Refining an antibody against an OmpH family protein

The target is an OmpH family outer membrane protein from Negativicutes, possibly a single domain of it.

Target sequence: MKKLIATLMTAATLTFGVSATTFAAPQATTATTATVAYINTQVILSSYPGIENIAKEISDKQIALQNSFNEQAKTLDEQARQDLQVKLNKELAEFENSKMEPVQKAIGKAIEKVAKANKVDSIVNSNMMVFGGKDLTDEVVKSLK

Starting antibody Fv, with each chain numbered sequentially: VH: EVQLVESGGGLVQPKGSLKLSCAASGFTFSDFRMNWVRQAPGKGLEWVARILSKSLGYVTYYADSVKDRFTISRDDSQSMLYLQMNNLKTEDTAMYYCVREPFDYWGQGTSVTVSS VL: DIQMTQSPASLSASVGETVTITCRASGNVLKLLAWFQQKQGKSPQLLVYNAGGLADGVPSRFSGSGSGTQYSLKINSLQPEDFGSYYCQHNLFVPFTFGGGTKLEIK

The two are predicted to dock like this:
Amino acid sequence: MKKLIATLMTAATLTFGVSATTFAAPQATTATTATVAYINTQVILSSYPGIENIAKEISDKQIALQNSFNEQAKTLDEQARQDLQVKLNKELAEFENSKMEPVQKAIGKAIEKVAKANKVDSIVNSNMMVFGGKDLTDEVVKSLK
Amino acid sequence: EVQLVESGGGLVQPKGSLKLSCAASGFTFSDFRMNWVRQAPGKGLEWVARILSKSLGYVTYYADSVKDRFTISRDDSQSMLYLQMNNLKTEDTAMYYCVREPFDYWGQGTSVTVSS
Amino acid sequence: DIQMTQSPASLSASVGETVTITCRASGNVLKLLAWFQQKQGKSPQLLVYNAGGLADGVPSRFSGSGSGTQYSLKINSLQPEDFGSYYCQHNLFVPFTFGGGTKLEIK
Repeated sequence: MKKLIATLMTAATLTFGVSATTFAAPQATTATTATVAYINTQVILSSYPGIENIAKEISDKQIALQNSFNEQAKTLDEQARQDLQVKLNKELAEFENSKMEPVQKAIGKAIEKVAKANKVDSIVNSNMMVFGGKDLTDEVVKSLK
Repeated sequence: EVQLVESGGGLVQPKGSLKLSCAASGFTFSDFRMNWVRQAPGKGLEWVARILSKSLGYVTYYADSVKDRFTISRDDSQSMLYLQMNNLKTEDTAMYYCVREPFDYWGQGTSVTVSS
Repeated sequence: DIQMTQSPASLSASVGETVTITCRASGNVLKLLAWFQQKQGKSPQLLVYNAGGLADGVPSRFSGSGSGTQYSLKINSLQPEDFGSYYCQHNLFVPFTFGGGTKLEIK
């Protein structure tokens, strides 16, 4: 959870983040109160400059791999077709990761920059905020330009 | 709690105009991108228009079917979203929904009927 | 523009059954795929975001899955309140297009 960028690209699996904040509990007078903000990772990804072109590149790769499967599979038995499908799925996944890694890094840097500028201690995904917090989504999007 | 309440629908003739309103409450309206989505009677959902937040410069986007005829706008001081609809066509007949992005809250809709 | 092809268009099922609705995008939507439920006479309600995240208050019998261009919504152990229409939508970039819908009816 400290490295939000890693969970951004797997946002579908992120349902509850770890917050470094202490809320309702009795506090020692010297305790530091954590400031928490939230972001909508879906909006940030969809607002990333050039995301439409990146999605097109991935779509084009998928089409090319499907065509390669169709051609190679013509002379293969069932087991060999399954093996080929596994191989080509791995190639697609590696291509997707290579295209998305720069996106993840840029978003992570933008989040860190915005968190520092707003002096917040933690940023969580918006679906984890029950009460309070500052929405920093648009500041992150703006920072990506 | 988040509430979105549409108004301004009604019966209108082709080539007429109508302005829809959406009153928002329960959240900081100026922080959110807003959308209009419509649904023709007995049909599916169609995205119509989008307007970005204040910090992103209020940039607007339109479906091709309504481009140059509809204008989305907002008044953040009153927490209001608007849809000005000009040169209306019978195919614009629908229930119109005000929607907060990322589509997590929808209003109850306001009905627009365009008939000659 | 990305078109969303949803199937089946209609589906009849009994309470307690498990059903699956599918949605195909004409291009990769990077898991920015939502599912909505619309009961007759009501506005749509978000069920699933980001392909597999459940919206607040949605029962765990709903689940979404998929990646790239292929997505599905699964409803385990149907309840009487689950009958209605279901729509997928991508929200990667405008236009934020919807699938044609699936009407889920009681058998």

All structures and binding effects here come from computer models, and none is an experimental measurement.

What happens with heavy-chain Asp31 to Ile and light-chain Tyr49 to Val? Prediction: binding is weaker, and the parent sequence stays. In the parent, Asp31 only grazes target Asp138, while Tyr49 rests against target Asn127 and hydrogen-bonds to it. Valine may be too short to take over, but the variant has no reliable pose and either substitution could be responsible.

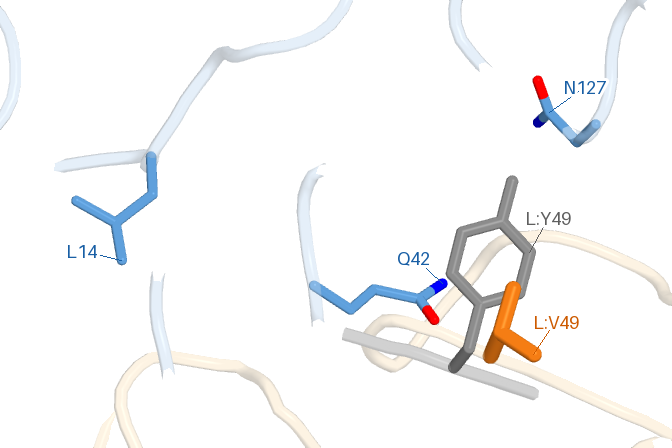
Light-chain Tyr49 to Val near target Gln42 and Asn127, with the old side chain gray, the new one orange and target residues blue. These views use one predicted model apiece and draw its polar contacts as dashes; the description keeps to bonds found in a majority of the models.

How about heavy-chain Leu56 to Ala with light-chain Asn28 to Arg? Prediction: the pair is tolerated, with no clear gain, and is not kept. Alanine gives up leucine's packing against target Asp138, Val141 and Lys142. Arginine retains asparagine's contacts with target Ile58 and Ser59, adding a hydrogen bond to Gln62 and a salt bridge to Glu96. Elsewhere, light-chain Asn91 loses its hydrogen bond to target Gln42 while other contacts form, so gains and losses may cancel.

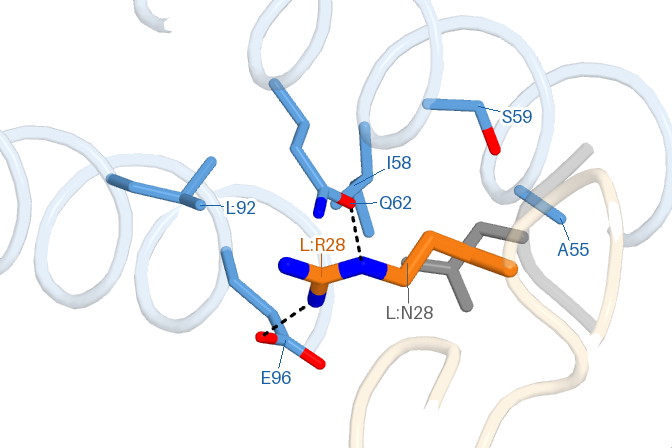
Light-chain Asn28 to Arg among target Ile58, Ser59, Gln62 and Glu96.

What follows from light-chain Leu32 to Asn and Phe93 to Tyr? Prediction: the pair is very damaging and is dropped. Leu32 normally lies against target Gln42, Leu45 and Ser46, and Phe93 against target Glu52. The variant cannot be placed with confidence. Burying a polar amide where leucine sat is a plausible cost, though the added tyrosine hydroxyl could also matter.

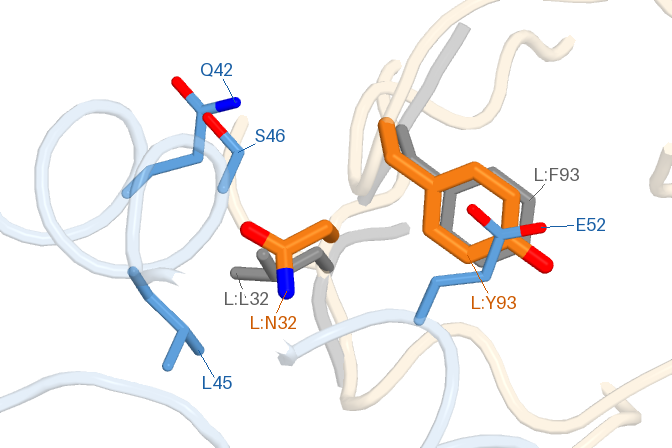
Light-chain Leu32 to Asn and Phe93 to Tyr, with target Gln42, Leu45, Ser46 and Glu52.

What does light-chain Tyr49 to Phe do? Prediction: binding is essentially unchanged, so tyrosine stays. The ring at this framework position still presses on target Asn127 but loses the hydrogen bond, while heavy-chain Ser55 gains a backbone hydrogen bond to target Lys142. The hydroxyl appears dispensable.

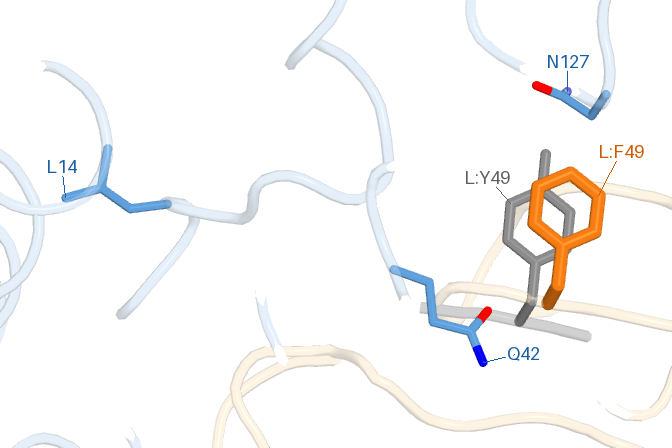
Light-chain Tyr49 to Phe beside target Gln42 and Asn127.

How do heavy-chain Asp31 to Gly and Leu56 to Val fare? Prediction: binding is much weaker, and neither is adopted. Asp31 has only a marginal target contact and Leu56 a broad one, yet alanine at 56 was tolerated in another pairing, so lost bulk is an incomplete explanation. Glycine's flexibility or valine's branching might disturb the loops, but there is no dependable pose to check.

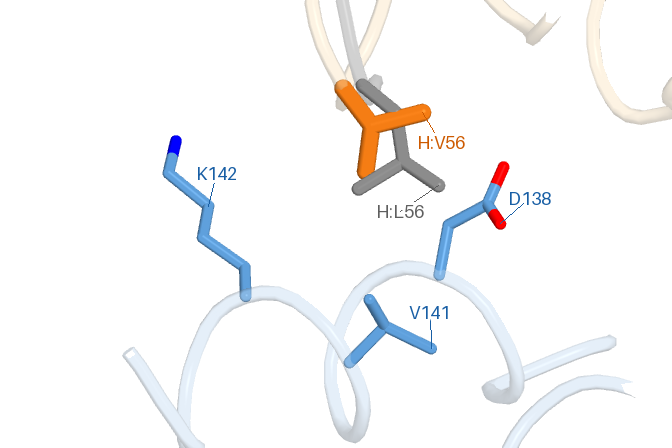
Heavy-chain Leu56 to Val near target Asp138, Val141 and Lys142.

What about heavy-chain Glu101 to Phe with light-chain Leu92 to Arg? Prediction: the combination is highly unfavorable, and the parent sequence stands. Glu101 has no persistent target contact at this stage, whereas Leu92 nestles against target Ile51. A charged arginine may suit that greasy spot poorly, and a large ring may crowd CDR-H3. The model finds no convincing pose to distinguish these ideas.

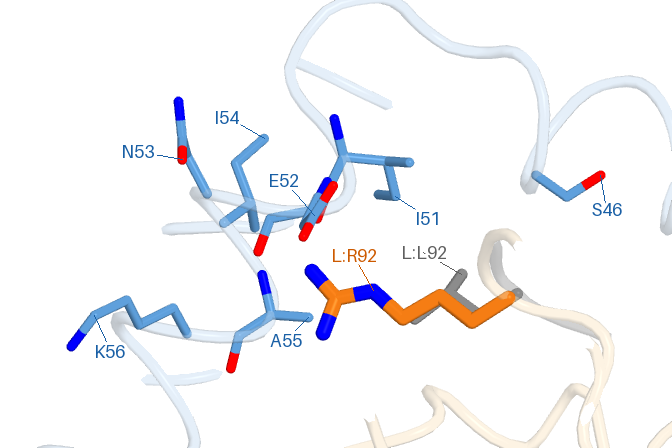
Light-chain Leu92 to Arg, overlaid on the parent's pose near target Ser46, Ile51 and Glu52.

What is the effect of light-chain Asn28 to Tyr? Prediction: binding is stronger, and this becomes the parent sequence. Tyrosine preserves the packing on target Ile58 and the backbone hydrogen bond to Ser59, and now also lies against Ser59 and Gln62. The pose shifts, and light-chain Leu92 picks up target Ser46. A broad ring in CDR-L1 probably helps by covering more of this target helix.

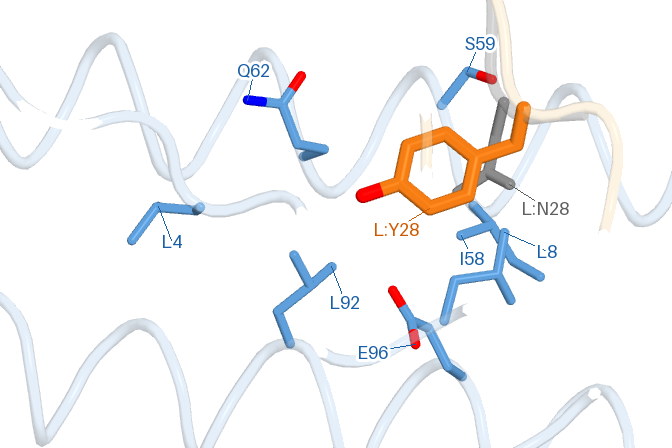
Light-chain Asn28 to Tyr alongside target Ile58, Ser59 and Gln62.

Where do heavy-chain Leu52 to Pro and light-chain Asn91 to Gly lead? Prediction: they sharply diminish binding and are set aside. Leu52 makes no lasting target contact, and Asn91 hydrogen-bonds to target Gln42. No trustworthy pose emerges. That bond vanished in round two without a net penalty, so proline or glycine altering a loop's shape may be the larger problem.

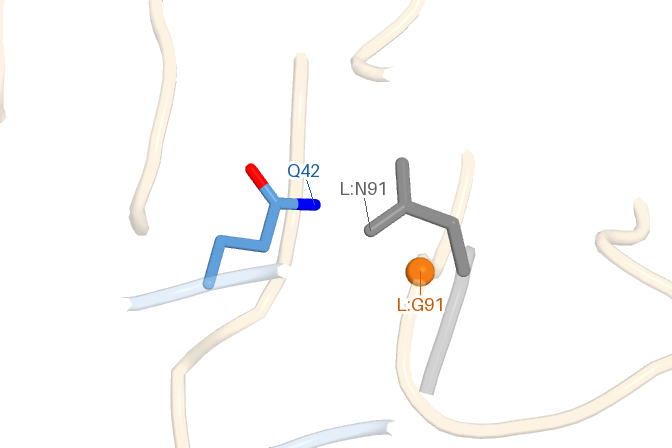
Light-chain Asn91 to Gly next to target Gln42.

How does light-chain Phe93 to His compare? Prediction: it is tolerated without an advantage, and is not carried forward. Histidine meets target Glu52 just as phenylalanine does, suggesting that this spot accepts a more polar ring. Contacts from heavy-chain Arg33 to target Ser47 and light-chain Leu92 to target Ser46 disappear at little apparent cost.

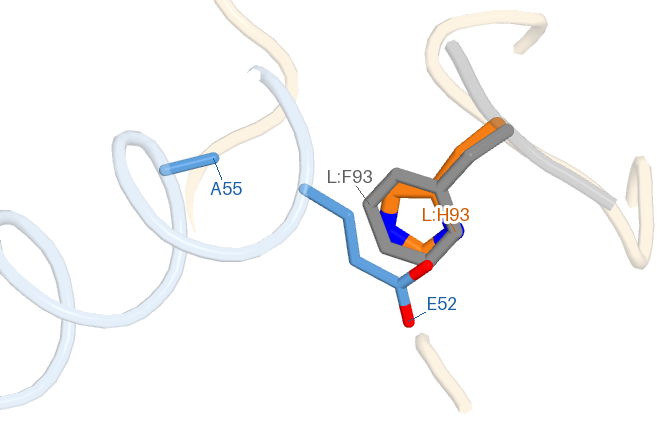
Light-chain Phe93 to His near target Glu52 and Ala55.

What comes of heavy-chain Pro102 to Thr with light-chain Phe93 to Val? Prediction: they boost binding greatly, and both enter the parent sequence. Proline only brushes target Asn40, Gln42 and Val43, whereas threonine settles against Gln42. Valine maintains the contact with target Glu52. Heavy-chain Glu101 now hydrogen-bonds to target Asn40, and heavy-chain Ser55 gains a backbone hydrogen bond to target Lys142, although heavy-chain Asp31 approaches the like-charged target Asp135. Removing proline may let CDR-H3 seat better, but the smaller valine could share the credit.

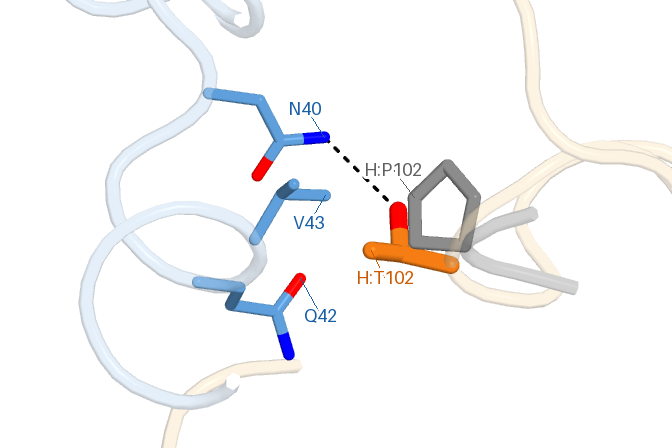
Heavy-chain Pro102 to Thr with target Asn40, Gln42 and Val43.

What if heavy-chain Arg33 to Trp accompanies light-chain Tyr28 to Asn? Prediction: binding is weaker, so both are rejected. Tryptophan still contacts target Val43, but replaces the salt bridge to Asp138 with a hydrogen bond. Asparagine retains the backbone hydrogen bond to target Ser59 while losing the ring's packing on Ala55, Ile58 and Ser59. Undoing round seven probably hurts, leaving the salt bridge's own value uncertain.

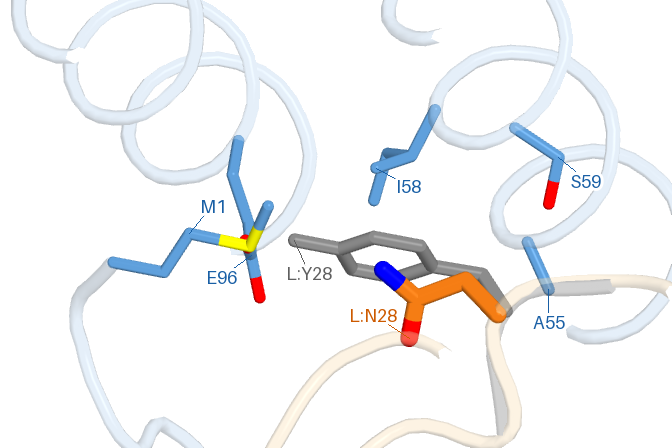
Light-chain Tyr28 to Asn beside target Ala55, Ile58 and Ser59.

How does the design respond to light-chain Tyr28 to His and Leu30 to Tyr? Prediction: the pair is severely damaging and is discarded. In the parent, Leu30 fits against target Ile51, Ala55 and Met100, with Tyr28 nearby. The variant adopts a different pose: Tyr30 lies on target Ala64, Asn67 and Ser68 and hydrogen-bonds to Glu71, which His28 scarcely reaches. Tyrosine may be too large for leucine's hydrophobic niche, though losing Tyr28 could contribute.

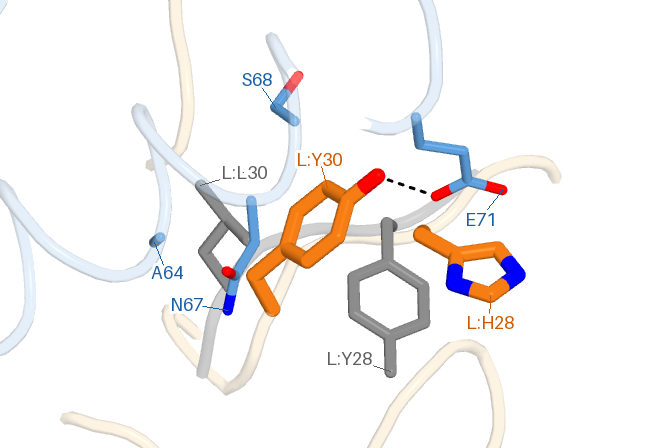
Light-chain Tyr28 to His and Leu30 to Tyr near target Ala64, Asn67, Ser68 and Glu71, with the parent overlaid on the new pose.

What does heavy-chain Glu101 to Asp change? Prediction: binding is about the same, and glutamate remains. The shorter side chain no longer rests on target Val43 but still hydrogen-bonds to Asn40, suggesting that the polar contact is the more useful one.

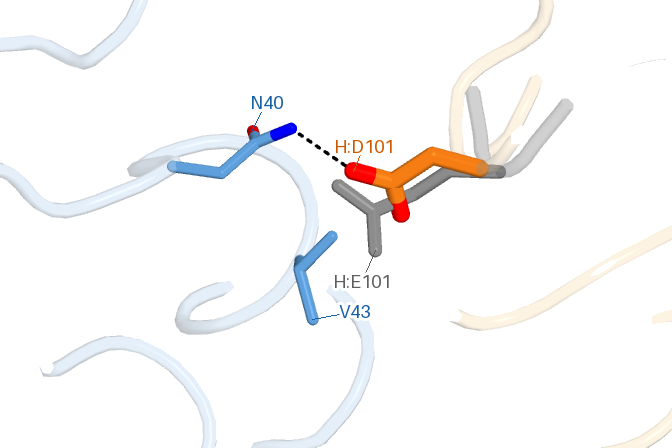
Heavy-chain Glu101 to Asp near target Asn40 and Val43.

What results from light-chain Lys31 to Gly and Gly52 to Asp? Prediction: the pair is advantageous, and both are kept. Neither position touches the target consistently before or after, and light-chain Tyr49 loses its hydrogen bond to target Asn127. The contacts do not explain the gain; loop shape or the more negative charge might.

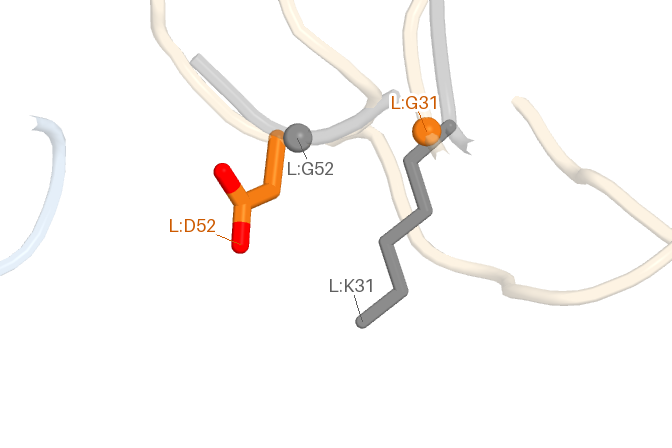
Light-chain Lys31 to Gly and Gly52 to Asp, with no target residue close enough to show.

This design is the best overall, with a confidently modelled interface and much stronger predicted binding than the start. It carries heavy-chain Pro102 to Thr and light-chain Asn28 to Tyr, Lys31 to Gly, Gly52 to Asp and Phe93 to Val.

Final sequence: VH: EVQLVESGGGLVQPKGSLKLSCAASGFTFSDFRMNWVRQAPGKGLEWVARILSKSLGYVTYYADSVKDRFTISRDDSQSMLYLQMNNLKTEDTAMYYCVRETFDYWGQGTSVTVSS VL: DIQMTQSPASLSASVGETVTITCRASGYVLGLLAWFQQKQGKSPQLLVYNADGLADGVPSRFSGSGSGTQYSLKINSLQPEDFGSYYCQHNLVVPFTFGGGTKLEIK

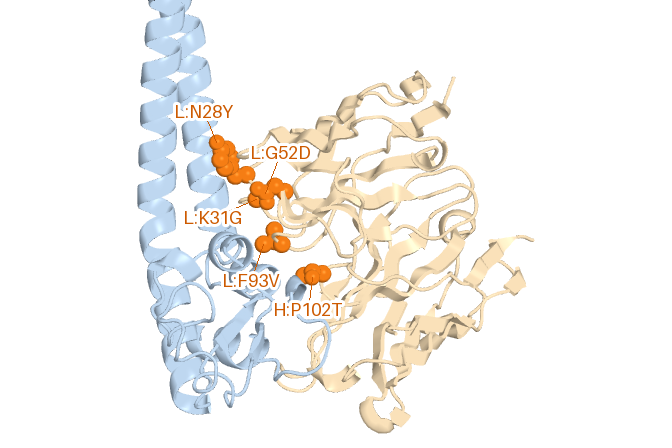
The final complex, with the target pale blue, the antibody pale orange and substituted side chains as orange spheres.

On the light-chain side, the predictions favor tyrosine at 28 over target Ile58, Ser59 and Gln62. They also favor keeping leucines at 30, 32 and 92, against a largely hydrophobic surface including target Leu45, Ile51 and Met100. Either tyrosine or phenylalanine serves at 49, and position 93 needs no ring. Gly31 and Asp52 are favored as a pair.

On the heavy-chain side, the modelled interface holds target Asp138 with Arg33, Ser53 and Ser55, while Leu56 packs alongside. An acidic residue at 101 and threonine at 102, the latter introduced with light-chain Val93, offer hydrogen bonds to target Asn40.

The predictions discourage polar, charged or bulky replacements for the three light-chain leucines, proline at heavy-chain 52, glycine at light-chain 91, and isoleucine or glycine at heavy-chain 31. Each of those warnings comes from paired substitutions, so the individual blame remains uncertain.